Interviewer: The target is a DUF4325 domain-containing protein from a Deltaproteobacteria bacterium, possibly just one domain of it: MARRARIWTWDRGNRLLDMDGPAALLAPVLETVLNGGLWREFKKFPSDTLNRLLPRVAVPSNIRRLVEIWIEEHQRAAA

The starting binder is a nanobody of 112 residues: EVQLVESGGGLVQAGGSLRLSCVASGITLSSRMLAWYRQPPGNERDWVATIFREETAYADSVKGRFTVSRDNAKNTLYLQMNSLEPEDTATYYCWDLQEDIWGQGTLVTVSS

Co-folded model of the target and the binder:
Amino acid sequence: MARRARIWTWDRGNRLLDMDGPAALLAPVLETVLNGGLWREFKKFPSDTLNRLLPRVAVPSNIRRLVEIWIEEHQRAAA
Amino acid sequence: EVQLVESGGGLVQAGGSLRLSCVASGITLSSRMLAWYRQPPGNERDWVATIFREETAYADSVKGRFTVSRDNAKNTLYLQMNSLEPEDTATYYCWDLQEDIWGQGTLVTVSS
């Protein structure tokens, strides 16, 4: 079954998104989530999806580094 | 069981300062992604600040006025609030992303 999550953002409302879907659809959503501090929505993104999307989002360097550390810790936990 | 307990709220005049505390039990805060949120009366919870490891991030409305920090020896998360404005009036909650738990909240009222 596809990995789907219902992601809410203030500009798009609730959307059911495929976490294995195209970066063109997911990256703008993740960018809003991170820049808006929507950490409960951030939690819904699998770490492999975050790793794939992170190079494609425009976020401040401190947020980028925070997410990079999160990915590293959760990839190790999953291994 | 995991618990987060906020304290330090109160009534303060505009321009004043206040420090909130969030004491954790049942978890060690040092490895957690932690955040402060606030809920103004009659409104939704808004993000204030996040801390994970050595990195911090802030909502634009509080940047430069609020500082989030952690004291690992005391297992306590702090929010230092300076230059308070009436628009900062809210119940402030600490939140642990990994456990997805909230504290009970502490009320901050900023009078003009």

Where do the two meet?

Designer: On a mostly helical patch of the target. One stretch runs from N35 to K43, with a short loop at G37 and L38, and the other from N62 to E73. The target's W39, F42, L66, I69 and W70 offer hydrophobic surface, while R40, K43, R65 and E73 supply charges. The nanobody covers this with CDR2, CDR3, M33 of CDR1 and the framework residues Y37 and W47. Numbering is sequential along each chain, not by an antibody scheme. Every structure and every effect on binding here is computed by a prediction model, not measured.

Interviewer: The first trial is F52T, in the binder's CDR2. What is its impact on binding strength?

Designer: Predicted binding strength falls sharply. F52 lies against the target's L66, I69 and W70, and with threonine the model cannot place the binder with confidence. A small, partly polar side chain probably cannot cover that hydrophobic patch as the ring does. The starting design remains the current lead.

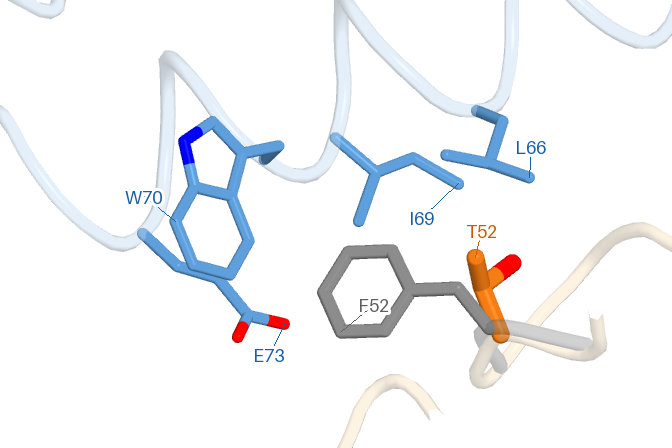
F52T laid onto the starting pose by the target's L66, I69, W70 and E73, with the old side chain gray, the new one orange and target residues blue. These views use one predicted model apiece and draw its polar contacts as dashes; a bond that most other predictions lack is treated as absent in the text.

Interviewer: Does M33L in CDR1, together with L97A in CDR3, tend to improve or spoil binding?

Designer: The pair is predicted to improve it. M33 touches the target's W39, F42, L66 and W70, whereas leucine reaches only W39 and W70. A97 gives up the packing of L97 on W39, F42 and K43, but keeps W70 and the backbone hydrogen bond to K43. Elsewhere, the binder's F52 gains the target's E73 and W95 gains K43, while Q98 leaves W70.

Trimming side chains may let their neighbours settle closer, but the contacts don't clearly explain the gain, and neither edit can be credited alone. Both carry forward in the current lead.

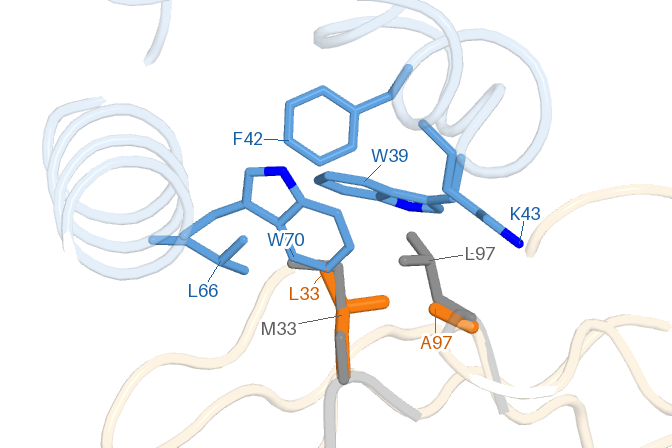
M33L and L97A with the target's W39, F42, K43, L66 and W70.

Interviewer: After T50V and A57H, both in CDR2, does the binder hold on more or less avidly?

Designer: Far less avidly, the prediction suggests, and no reliable pose emerges. T50 packs against the target's W39 and hydrogen-bonds to it. Valine has nearly the same shape but lacks the hydroxyl. A57 sits against the target's I63, where histidine may be too bulky. Either could be responsible, and neither is kept.

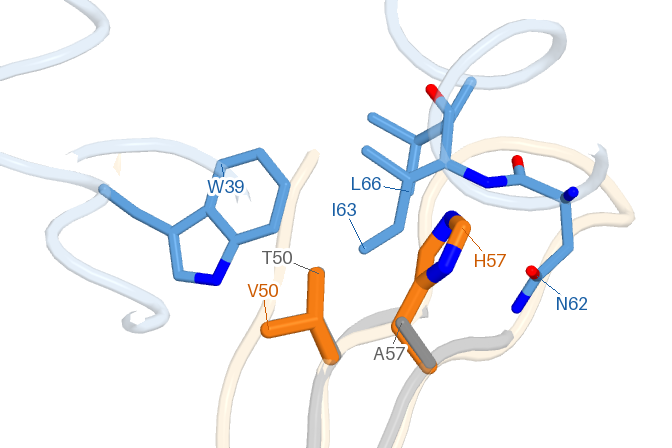
T50V and A57H laid onto the current lead's pose, near the target's W39, N62, I63 and L66.

Interviewer: What does E55V, also in CDR2, do to binding strength?

Designer: It increases in the prediction. E55 packs on the target's R65 and L66 and forms a salt bridge with R65. Valine keeps that packing and adds N62, while the binder's neighbouring E54 takes up a salt bridge with R65. I infer that position 55 suits a compact hydrophobic group, which can rest on the leucine and on the arginine's hydrocarbon stem. V55 joins L33 and A97 in the current lead.

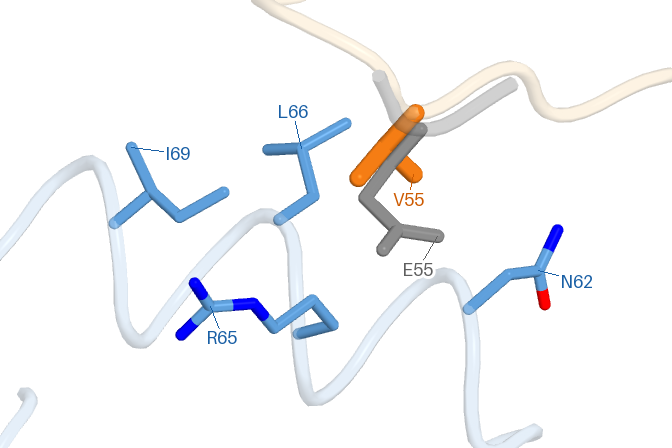
E55V beside the target's N62, R65, L66 and I69.

Interviewer: Is T28S, in CDR1, likely to help or harm?

Designer: It seems to do neither, with predicted binding about the same. Neither threonine nor serine makes a lasting contact with the target here, so the lost methyl group presumably has little to affect. The current lead keeps T28.

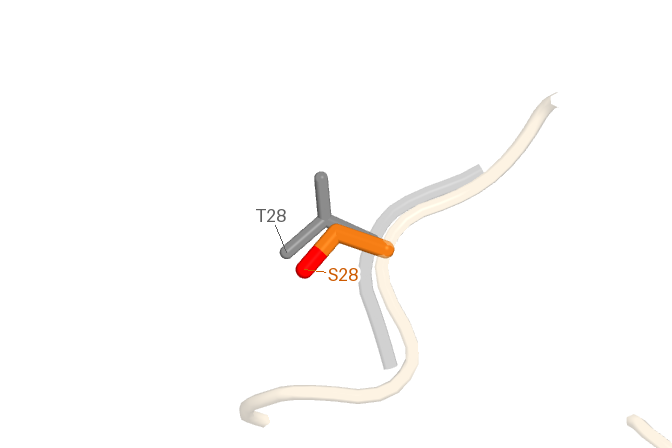
T28S, with no target residue close enough to be drawn.

Interviewer: With S31T in CDR1 and E54G in CDR2, is binding tighter or looser?

Designer: Apparently neither, as the modelled binding looks unchanged. S31 has no stable contact, and threonine only grazes the target's E73. Glycine at 54 gives up the salt bridge to R65 and makes nothing in its place. That bridge may be worth little, although the paired edit could mask a cost. Neither edit is adopted.

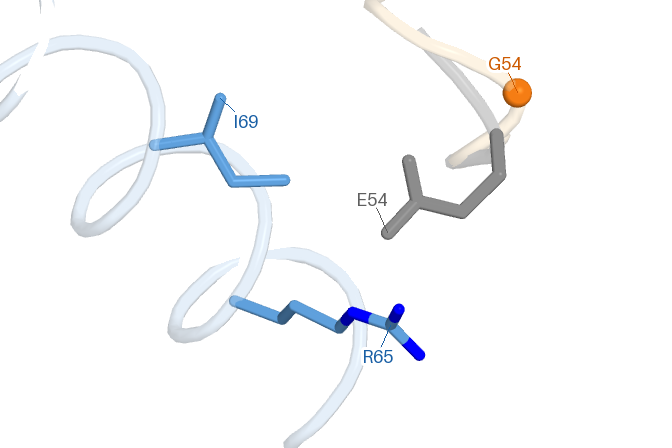
E54G near the target's R65 and I69.

Interviewer: How do L33V in CDR1 and T50D in CDR2 affect binding strength?

Designer: The predicted strength drops steeply, and the binder's placement becomes uncertain. L33 rests on the target's W70, which the shorter valine might not reach. Aspartate replaces the threonine that packs and hydrogen-bonds at W39, and a charge is costly to bury beside an aromatic ring. I can't divide the blame between them. The current lead stands.

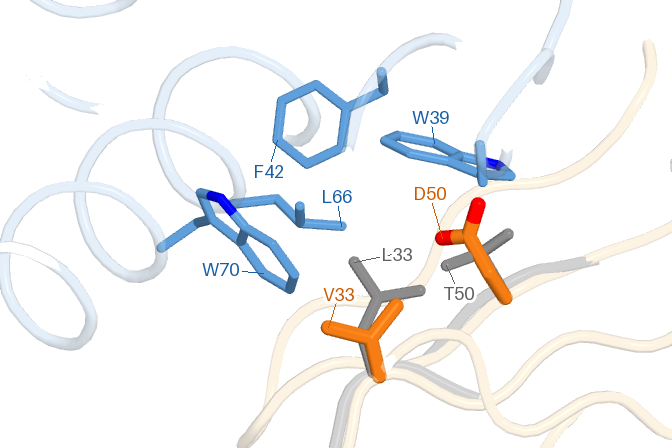
T50D and L33V laid onto the current lead's pose, with the target's W39, F42, L66 and W70.

Interviewer: Does T28S combined with A57V improve binding or spoil it?

Designer: Neither, by the prediction. Position 28 again stays clear of the target. Valine at 57 keeps alanine's contact with the target's I63 and adds N62, so there appears to be room for a slightly larger side chain, but no evident reward. The current lead keeps T28 and A57.

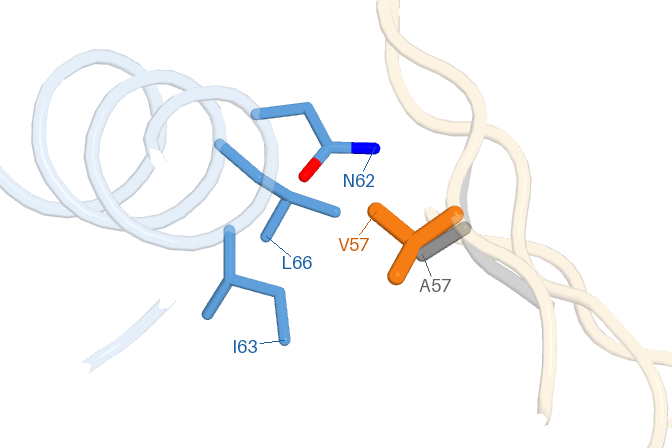
A57V against the target's N62, I63 and L66.

Interviewer: After D100H, in CDR3, does the binder grip more or less firmly?

Designer: Much less firmly, according to the model. D100 forms a salt bridge with the target's R40. Histidine loses it and instead packs on and hydrogen-bonds to K43, which the binder's A97 now also packs against. Those new contacts don't compensate. With R40 and K43 both positive, this spot probably wants the negative charge, so D100 stays.

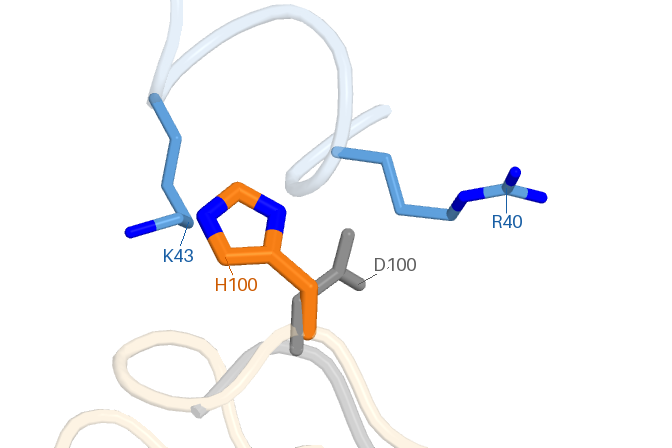
D100H with the target's R40 and K43.

Interviewer: What is the impact of E54G on its own?

Designer: Predicted binding strength is essentially unaffected. The salt bridge to the target's R65 disappears, and the binder's V55 also loses its packing on that arginine. This agrees with the trial that paired it with S31T, and it shows that salt bridges differ in value: the one to R65 looks dispensable, unlike the one to R40. With nothing gained, the current lead keeps E54.

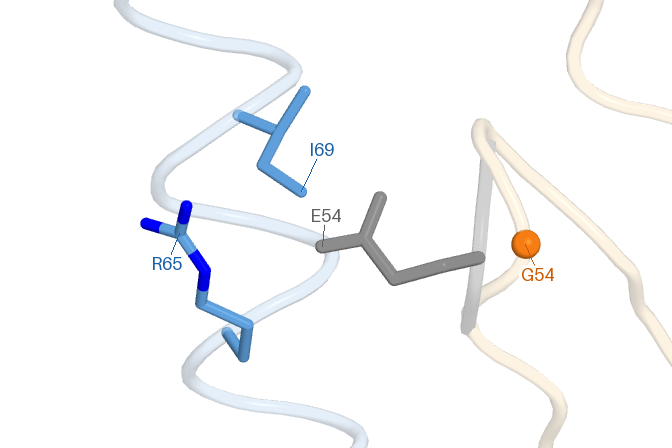
E54G alongside the target's R65 and I69.

Interviewer: Would V55S tend to strengthen or weaken the interaction?

Designer: It tends to weaken it in the prediction. Valine touches the target's N62, R65 and L66, while serine retains only L66. Valine now comes out ahead of both a charged residue and a small polar one, which supports the idea that nonpolar bulk matters here. V55 stays.

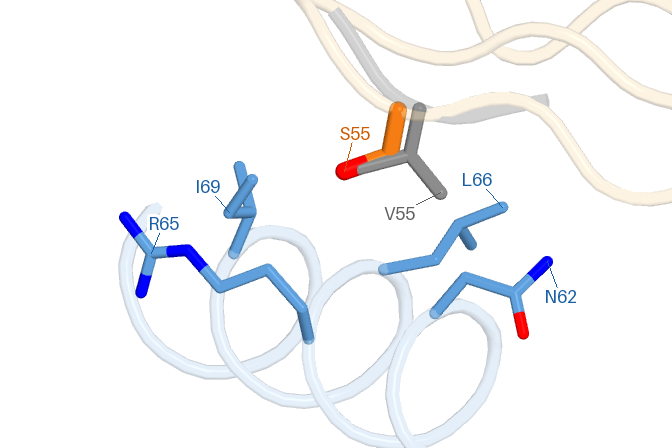
V55S with the target's N62, R65, L66 and I69.

Interviewer: After T50N in CDR2 and D100Y in CDR3, is binding more or less avid?

Designer: Far less avid in the model, which finds no dependable pose. Asparagine can form hydrogen bonds, but its shape may not reproduce threonine's fit against the target's W39. Tyrosine removes the charge that pairs with R40. Since D100H alone is so damaging, that loss might be enough, and this trial says little about N50 itself. Neither edit is retained.

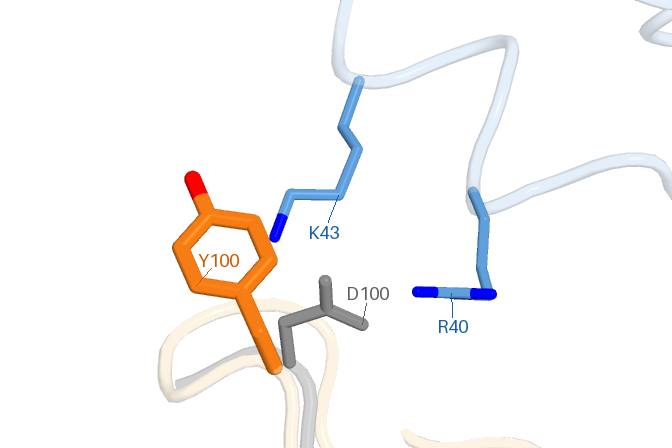
D100Y laid onto the current lead's pose, by the target's R40 and K43.

Interviewer: How does binding strength respond to W95E, in CDR3?

Designer: It is predicted to decrease. W95 spreads across the target's W39, R40 and K43, whereas glutamate only brushes R40. The binder's Y37 also loses its hydrogen bond to the W39 backbone, and F52 loses E73. New packing of L33 on F42, A97 on W39 and Q98 on W70 doesn't make up for it. Even beside positive residues, a broad ring seems more useful here than a negative charge. The current lead keeps W95.

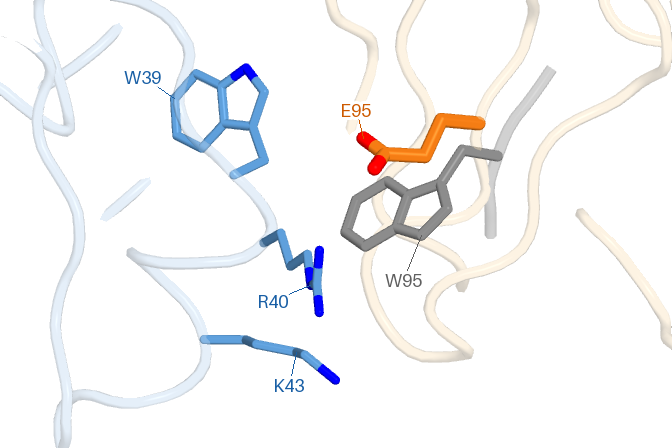
W95E by the target's W39, R40 and K43.

Interviewer: Do R53Y in CDR2 and W95F in CDR3 together improve or spoil binding?

Designer: They seem to do neither, as the prediction is about level. R53 packs on the target's I69 and forms a salt bridge with E73. Tyrosine touches both and hydrogen-bonds to E73 instead. Phenylalanine at 95 still covers W39 and R40, though not K43. Around them, the binder's L33 picks up F42, Q98 picks up W70 and D100 packs on K43, while F52 loses E73 and W102 loses R40.

Each replacement plausibly preserves much of its predecessor's role, but a gain from one could hide a loss from the other. The current lead is unchanged.

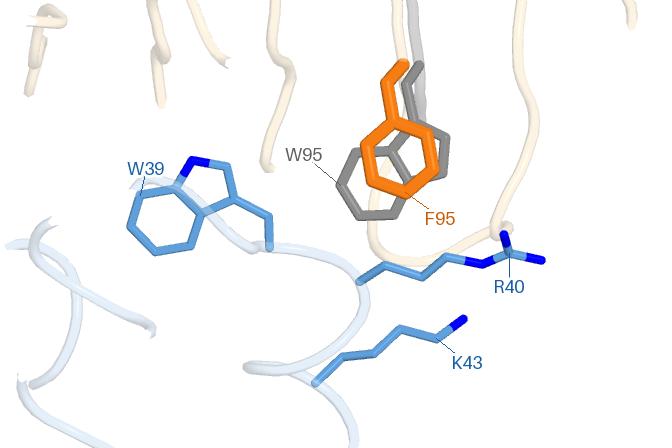
W95F with the target's W39, R40 and K43.

Interviewer: With L33F in CDR1 and V55G in CDR2, does the binder hold more or less tightly?

Designer: Much less tightly, the model suggests. Phenylalanine extends position 33 from the target's W70 to W39 and F42 as well. Glycine gives up valine's packing on N62, R65 and L66, and only skims L66 and I69. The binder's F52 loses L66, while T50 gains it and E54 gains I69.

Stripping position 55 is a plausible cause, given the serine result, but the larger ring at 33 could also be displacing its neighbours. Neither edit is taken forward.

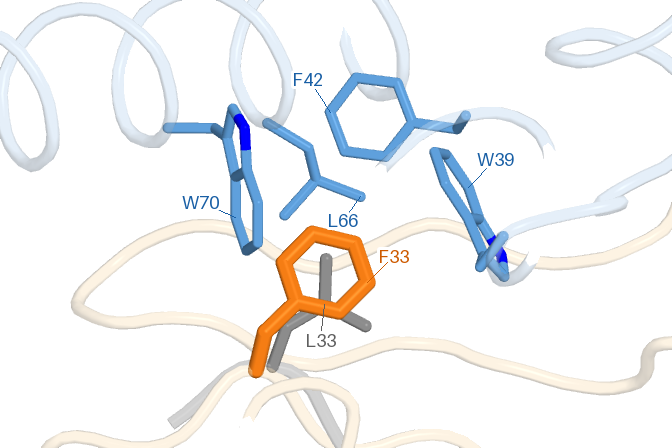
L33F among the target's W39, F42, L66 and W70.

Interviewer: What effect does W95Q have on binding strength?

Designer: The computed strength decreases. Glutamine keeps no steady hold on the target where tryptophan covers W39, R40 and K43. The binder's A97 loses its backbone hydrogen bond to K43, W102 leaves R40 and F52 leaves E73, although L33 gains F42 and L66, and Q98 gains W70. Since neutral glutamine and charged glutamate both fall short, the missing aromatic surface is the likelier cause. W95 stays.

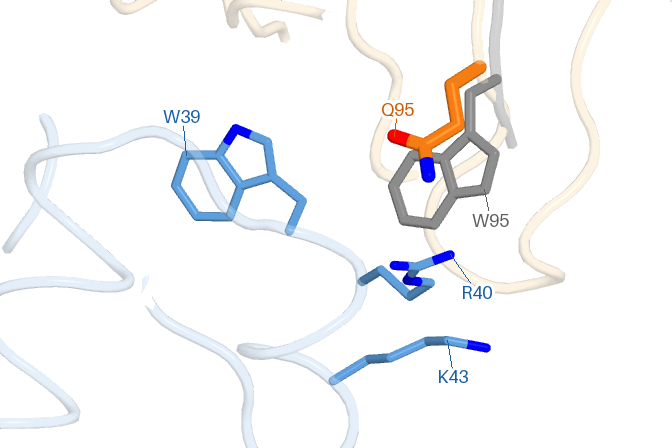
W95Q near the target's W39, R40 and K43.

Interviewer: Which design comes out best overall?

Designer: The one carrying M33L, E55V and L97A. It is predicted to bind far better than the start, with a confidently modelled interface: EVQLVESGGGLVQAGGSLRLSCVASGITLSSRLLAWYRQPPGNERDWVATIFREVTAYADSVKGRFTVSRDNAKNTLYLQMNSLEPEDTATYYCWDAQEDIWGQGTLVTVSS

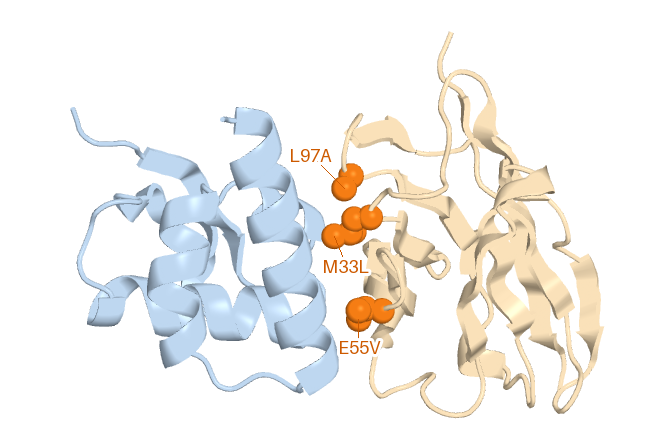
The whole final complex, with the target pale blue, the binder pale orange and the side chains that differ from the start as orange spheres.

Interviewer: So what does this target want from a binder?

Designer: The predictions favor an aromatic ring at binder position 52 over the target's L66, I69 and W70, and another at 95 across W39 and R40. They favor an acidic residue at 100 facing R40, and a compact hydrophobic one at 55 against N62, R65 and L66. Leucine at 33 and alanine at 97 are favored as a pair. Threonine at 50, hydrogen-bonded to W39, is the cautious choice, since every variant replacing it fares far worse, though always alongside another edit. The framework's Y37 and W47 hold the region around the target's G37 and W39, but go untested.

Positions 28 and 54 look tolerant, as do 31 and 57 for modest changes. The predictions argue against small polar residues at 52 or 55, flexible polar ones at 95, and giving up the charge at 100.